Reshaping a minibinder against a SnoaL-like protein

The target is a SnoaL-like domain-containing protein from Actinomycetota. Its site combines strands, loops and part of a helix, with acidic side chains lying beside small and hydrophobic ones.

Target sequence: MTTSEMATVLAWHDALNAGDIDTLLRLSSDDIEIGDAHGAGQGHVALRDWAQSLGATVEAGRIYVNDGVVVVEERITSPAGESRSAASAFRVVHDHVTSVFRHDDLAAALAATELTEADLTG

The starting minibinder has 69 residues: MSELERRFEEHRRARRRAQREFFRRVRARNGLDPDDEGFLFLDPEDFAEYKAMSGPFDRRGRELLRLLA

Here is the predicted structure of the unmutated complex.
């Protein structure tokens, strides 16, 4: 059941990149958990705060899916044009993102979620 | 409406409560408003505590989602 989860996460990324906070919140559960290497938050207030402070474009690369968990390889490009690799781990329930955690790289995200190359879509 | 769906919702509620309590406690400990709902910076010690609190919920959540699939 990878198509629905993948579509949800891709739409979530599109909303984030467009600055479309209303759509981002609609794709996210009321109790969405957000985390990265610097902190965490819970709920739509925390998500709005996090998204509005991002200031970067996030391009999706490889996508891994298993049992409601989605790991997305990401390229994050700053307004100054510098890019870096990262990866985000998502949990999707009933077509809503219930958690997102940004990891420093794909290997870290896969390790944290116990997904492997067998879970790669495509 | 199914029993598995009820168990999953109970799990989500328990996780939500634990996270709320964690954020309130850490905010208070750092001199911040415990009722604030924004994104919270966590130093390495607090982040380790966050991961320790959330780990069992992550595992339980995966188990329940597998059964519902």
């Amino acid at each position: 059941m990878t198509t629905s989860e993948m579509a949800t996460v891709l739409a979530w990324h599109d909303a984030l990149n467009a600055g479309d906070i209303d759509t981002l919140l609609r794709l996210s559960s009321d109790d969405i958990e957000i985390g990265d290497a610097h902190g965490a938050g819970q709920g739509h207030v925390a998500l709005r705060d996090w998204a509005q402070s991002l200031g970067a474009t996030v391009e999706a690369g490889r996508i891994y899916v298993n049992d409601g968990v989605v790991v997305v390889e990401e390229r994050i490009t700053s307004p100054a044009g510098e890019s870096r690799s990262a990866a985000s781990a998502f949990r999707v329930v009933h077509d809503h993102v219930t958690s997102v955690f940004r990891h420093d790289d794909l290997a870290a995200a896969l390790a944290a979620t116990e997904l492997t190359e067998a879970d790669l879509t495509g | 409406m199914s029993e598995l769906e009820r168990r999953f919702e109970e799990h989500r509620r328990a996780r939500r409560r634990a996270q709320r309590e964690f954020f309130r406690r850490v905010r208070a400990r750092n001199g911040l408003d415990p009722d604030d709902e924004g994104f919270l910076f966590l130093d390495p010690e607090d982040f380790a505590e966050y991961k320790a609190m959330s780990g069992p919920f992550d595992r339980r959540g995966r188990e329940l989602l597998r059964l519902l699939a």

The binder meets the site with two helices and the loop between them. All structures and changes in binding here come from computation, not experiment. Each variant is compared with the baseline, the best design up to that point.

1. What happens with F39→H and A69→S? The binder's loop residue F39 rests against the target's I34, G39, A40 and W50, and its backbone hydrogen-bonds to D49. Binder A69 only grazes target D67. The pair is predicted to be damaging, and the variant finds no reliable binding position. A smaller, more polar ring may suit that hydrophobic patch poorly, though neither replacement is tested alone.

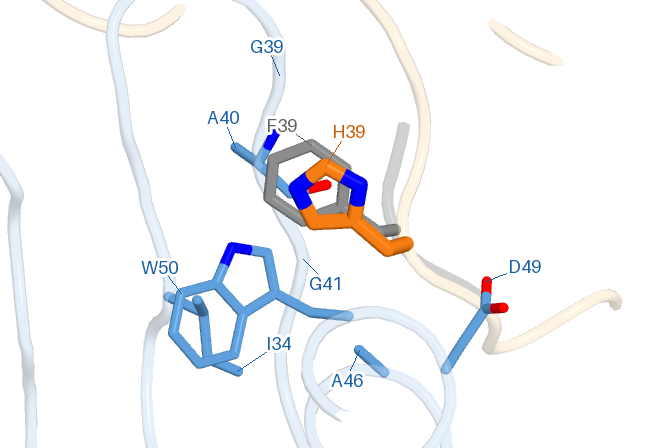
F39→H beside target I34, G39, A40 and W50, with the old side chain in gray, the new one in orange and target residues in blue. Throughout, dashed lines are the polar contacts of just the one model drawn; a bond that most other predictions lack is treated as absent in the text.

2. How do E37→D and R62→F fare? Binder E37 lies against target V45 and shares a backbone hydrogen bond with A46, while binder R62 sits near the target's similarly charged R91. The variant is predicted to be tolerated, with no real gain. D37 keeps both contacts, and F62 leans on target V69 and R91. Binder D58 now approaches the target's acidic E33, perhaps offsetting any relief from repulsion.

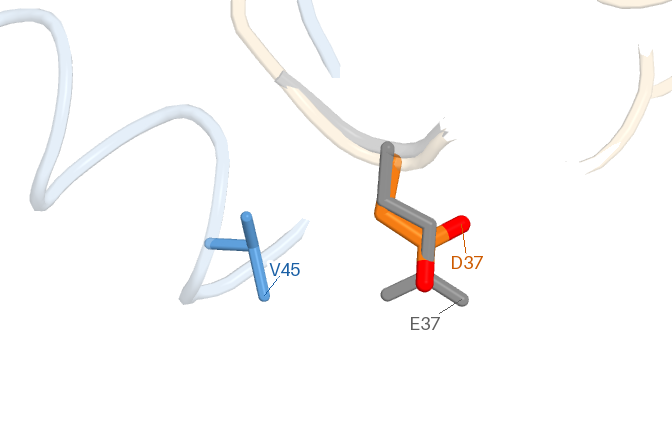
E37→D beside target V45.

3. What about R12→G with E37→Y? In the binder's first helix, R12 forms a salt bridge with target D31, while E37 contacts target V45 and A46. These replacements are predicted to be damaging, leaving the binder's placement uncertain. Glycine cannot make the salt bridge and may loosen the helix, but the bulky tyrosine could also be responsible.

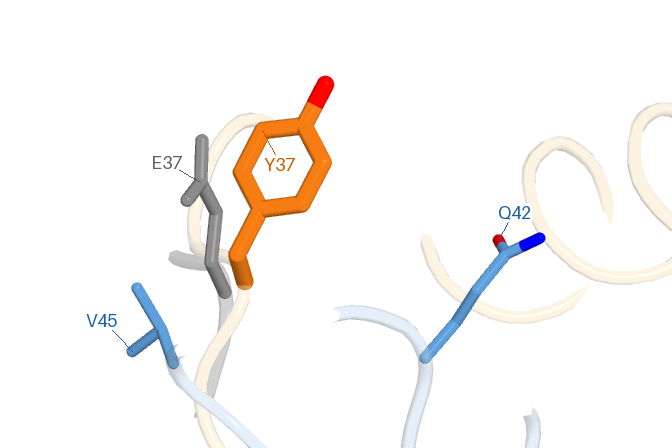
E37→Y near target Q42 and V45.

4. How does F39→H behave alongside A69→V? Again, binder F39 starts on the patch around target I34 and W50, and A69 just brushes target D67. The prediction is severely damaging, with no dependable bound arrangement. The histidine shared with the first variant is the natural suspect, although the difference in severity is unexplained.

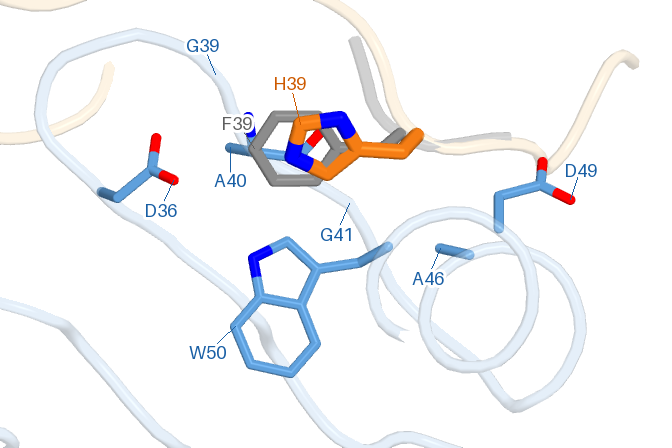
F39→H near target G39, A40, D49 and W50.

5. What do F47→M and L65→Q do in the second helix? Binder F47 presses on target D36 and F101, and L65 makes only glancing contact with target D67 and R91. Together they are predicted to be strongly advantageous, and this variant becomes the baseline. M47 settles against target G39, Q65 hydrogen-bonds to the backbone of target D67, and binder R62 reaches target E114. Flexible methionine may fit more easily, and glutamine offers a polar partner that leucine cannot, but the credit cannot be divided.

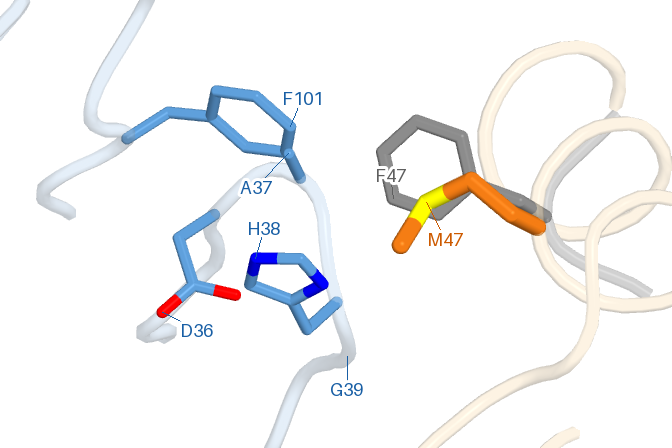
F47→M among target D36, H38, G39 and F101.

6. What follows from R62→T alone? In this baseline, binder R62 forms a salt bridge with target E114 and hydrogen-bonds to the backbone of A112. The replacement is predicted to be advantageous and is carried forward. T62 hydrogen-bonds to target R91, which also gains a bond to the backbone of binder D58 and contact with Q65. A short, neutral hydroxyl side chain seems to let the helix engage R91, outweighing the lost salt bridge.

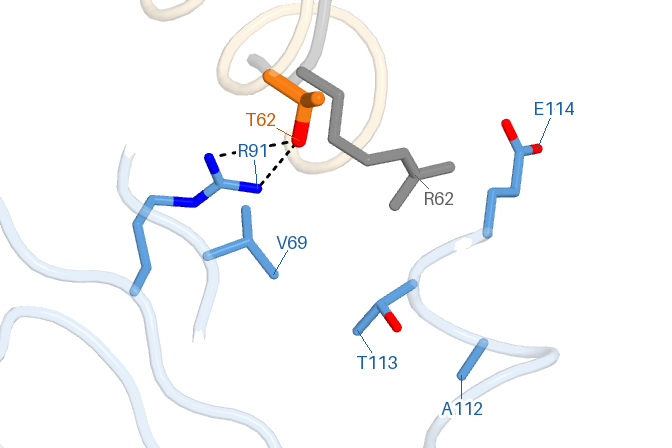
R62→T near target R91, A112 and E114.

7. And G61→M with T62→I? Binder G61 scarcely meets target R91, the hydrogen-bond partner of T62. This combination is predicted to be highly damaging. M61 lies against R91, but I62 only skims it and target T113, and the backbone bond from binder D58 disappears. The loss of polar partners for R91 is a plausible cause, as is crowding by methionine.

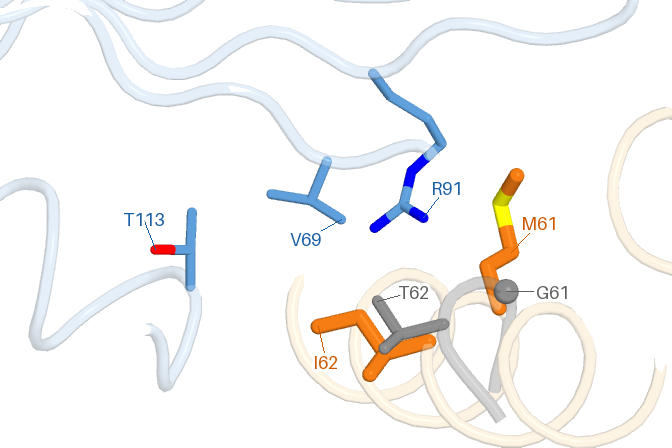
T62→I and G61→M near target V69, R91 and T113.

8. How does R15→K compare? Binder R15 lies along target E33 and forms a salt bridge with it, while sitting close to the positive R91. Lysine is predicted to be tolerated, leaving the baseline unchanged. K15 keeps the salt bridge, suggesting that either positive side chain can serve here.

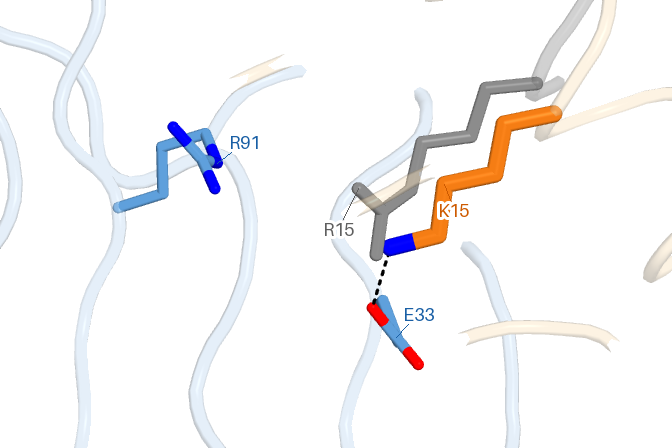
R15→K beside target E33 and R91.

9. What is the effect of R12→L? Binder R12 now rests on target V93. The replacement is predicted to be neutral and is not kept. L12 hardly reaches V93, while binder R20 gains a backbone hydrogen bond with target Q42. Arginine's charge appears dispensable in this baseline.

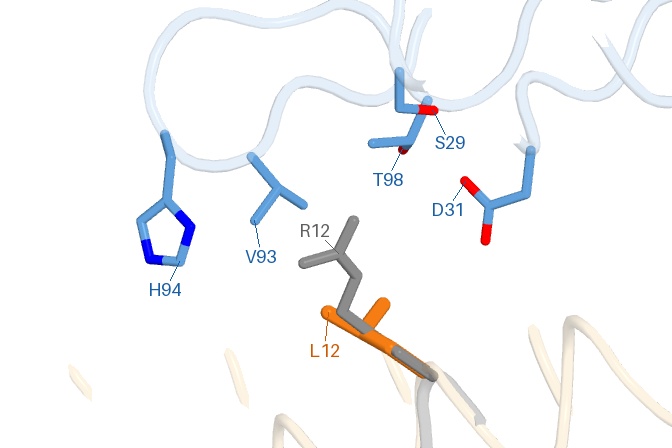
R12→L near target D31, V93 and H94.

10. What does F41→V do to the loop? Binder F41 leans against target H38. Valine is predicted to be tolerated, without displacing the baseline. It makes only faint contact with target H38 and G39, so the aromatic ring probably contributes little.

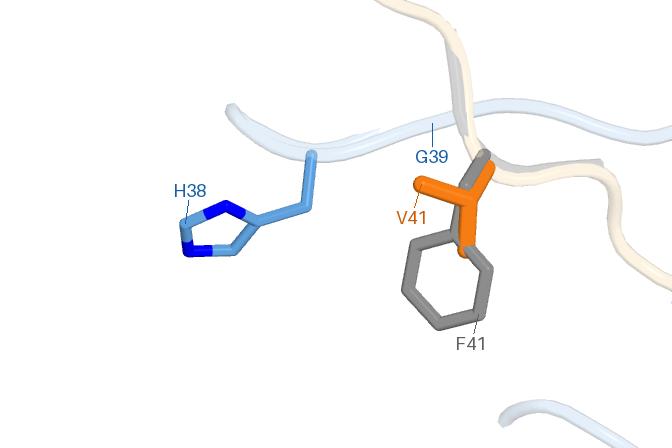
F41→V beside target H38 and G39.

11. How do R12→V and L40→S work together? Binder R12 contacts target V93, and L40 pairs backbone to backbone with target A40. A heavily damaging effect is predicted. V12 has no lasting target contact, while S40 keeps the backbone bond. Those contacts hardly explain so large a drop. Valine may weaken the helix, or serine may leave the loop less well supported.

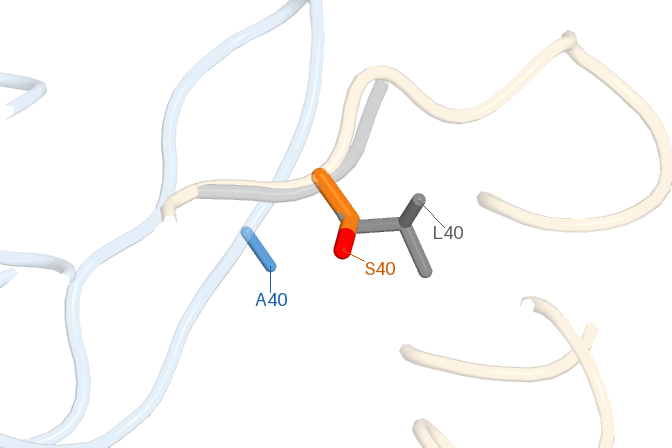
L40→S beside target A40.

12. What about F41→L, again at the binder ring that touches target H38? The predicted effect is neutral, so the baseline stands. L41 preserves the H38 contact, yet does about as well as valine, which suggests that packing here matters little.

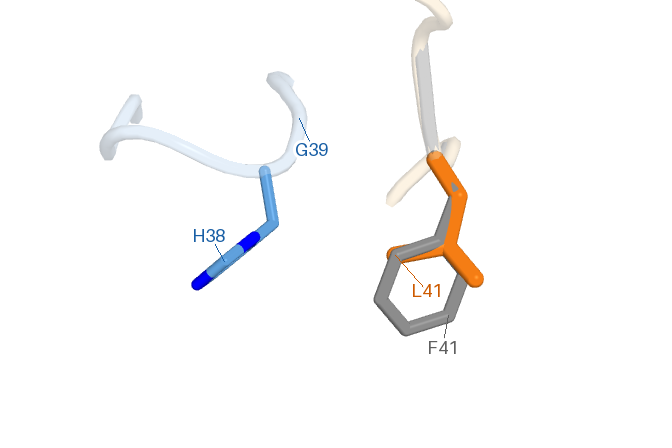
F41→L beside target H38 and G39.

13. What comes of Q19→V with F41→E? Binder Q19 touches and hydrogen-bonds to target E33, and F41 rests on target H38. The pair is predicted to be advantageous and forms the new baseline. V19 nestles against target E33 and Q42, while E41 only brushes H38 and G39. Binder Y50 now hydrogen-bonds to E33, R20 makes a backbone bond with Q42, and R66 forms a salt bridge with target D67. Compact valine may let the helices seat better, though glutamate could contribute too.

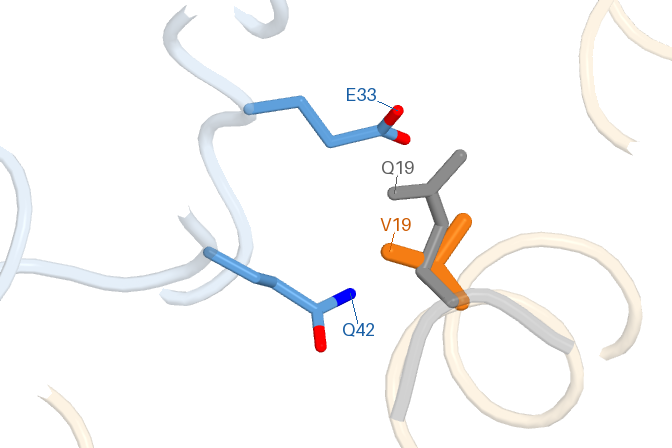
Q19→V beside target E33 and Q42.

14. How does the binder respond to E9→W and Q65→W? Its E9 lightly touches target H94, and Q65 now hydrogen-bonds to the backbone of target V92. The two tryptophans are predicted to be very damaging. Both lie against target H94, and W65 also meets V93, but the V92 bond is gone, along with the backbone bond between binder D58 and target R91. The added bulk probably disturbs these polar contacts.

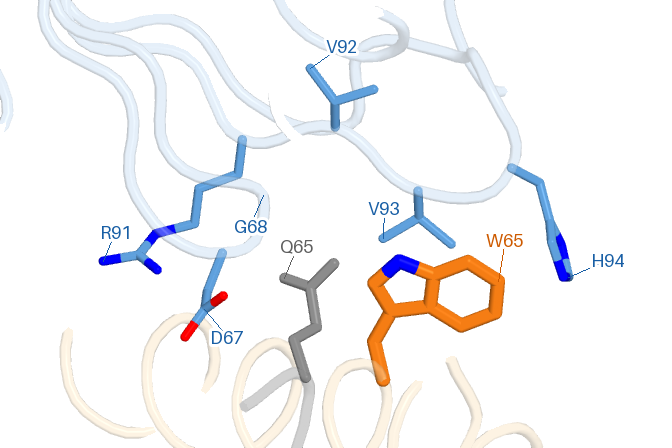
Q65→W near target D67, V92, V93 and H94.

15. What does F39→W bring? Binder F39 still covers target I34, G39, A40 and W50, with its backbone bonded to D49. Tryptophan is predicted to be tolerated but no better, and is not adopted. It retains those contacts and extends to target G35 and D36. The patch apparently accepts either large aromatic ring.

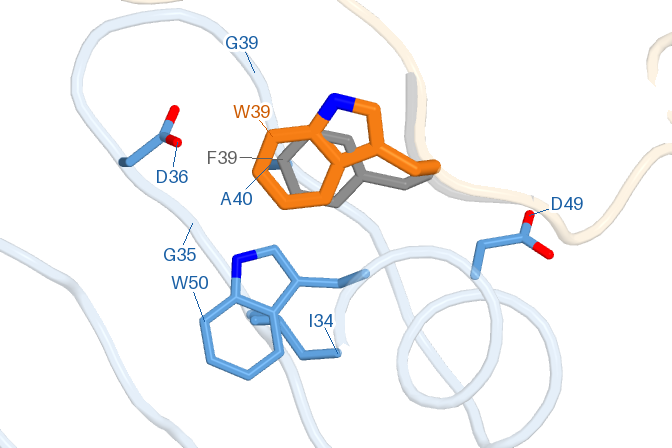
F39→W among target I34, G35, D36, A40 and W50.

16. And L40→I, where the binder's backbone pairs with target A40? This replacement is predicted to make little difference, and the baseline stays. I40 keeps the backbone bond, so the two similar hydrophobic side chains seem interchangeable.

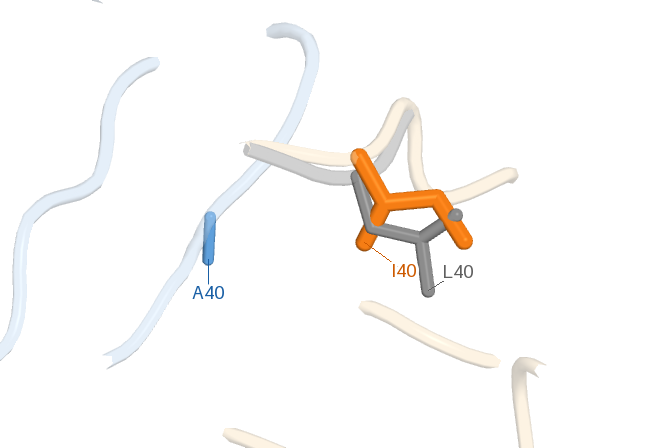
L40→I beside target A40.

The best design overall is variant 13, which carries Q19→V, F41→E, F47→M, R62→T and L65→Q. Its modelled interface is confident, and it is predicted to be far better than the start.

Final sequence: MSELERRFEEHRRARRRAVREFFRRVRARNGLDPDDEGFLELDPEDMAEYKAMSGPFDRRGTELQRLLA

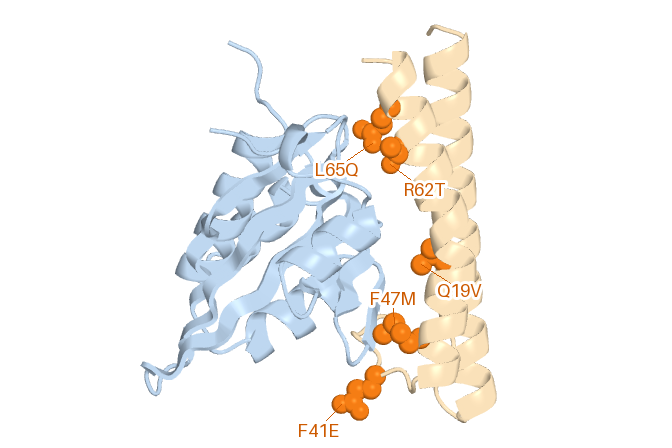
The final complex, with the target in pale blue, the binder in pale orange and side chains that differ from the start as orange spheres.

For this target, the predictions favor a binder loop with a large aromatic at 39, over target I34 and W50, and backbone bonds from positions 37, 40 and 42 to target A46, A40 and H38. Leucine or isoleucine suits position 40, while 41 is permissive. In the first helix, a positive residue at 15 pairs with target E33, R16 pairs with D31, and V19 and F23 cover the surface around Q42.

In the second helix, the predictions favor a small hydrogen-bonding side chain at 62 facing target R91, the clearest gain from a single replacement. They also favor M47 together with Q65, in a design where Y50 and R66 reach target E33 and D67. The choices to avoid, each seen only in paired replacements, are histidine at 39, glycine or valine at 12, tyrosine at 37, serine at 40, methionine at 61 with isoleucine at 62, and tryptophans at 9 and 65.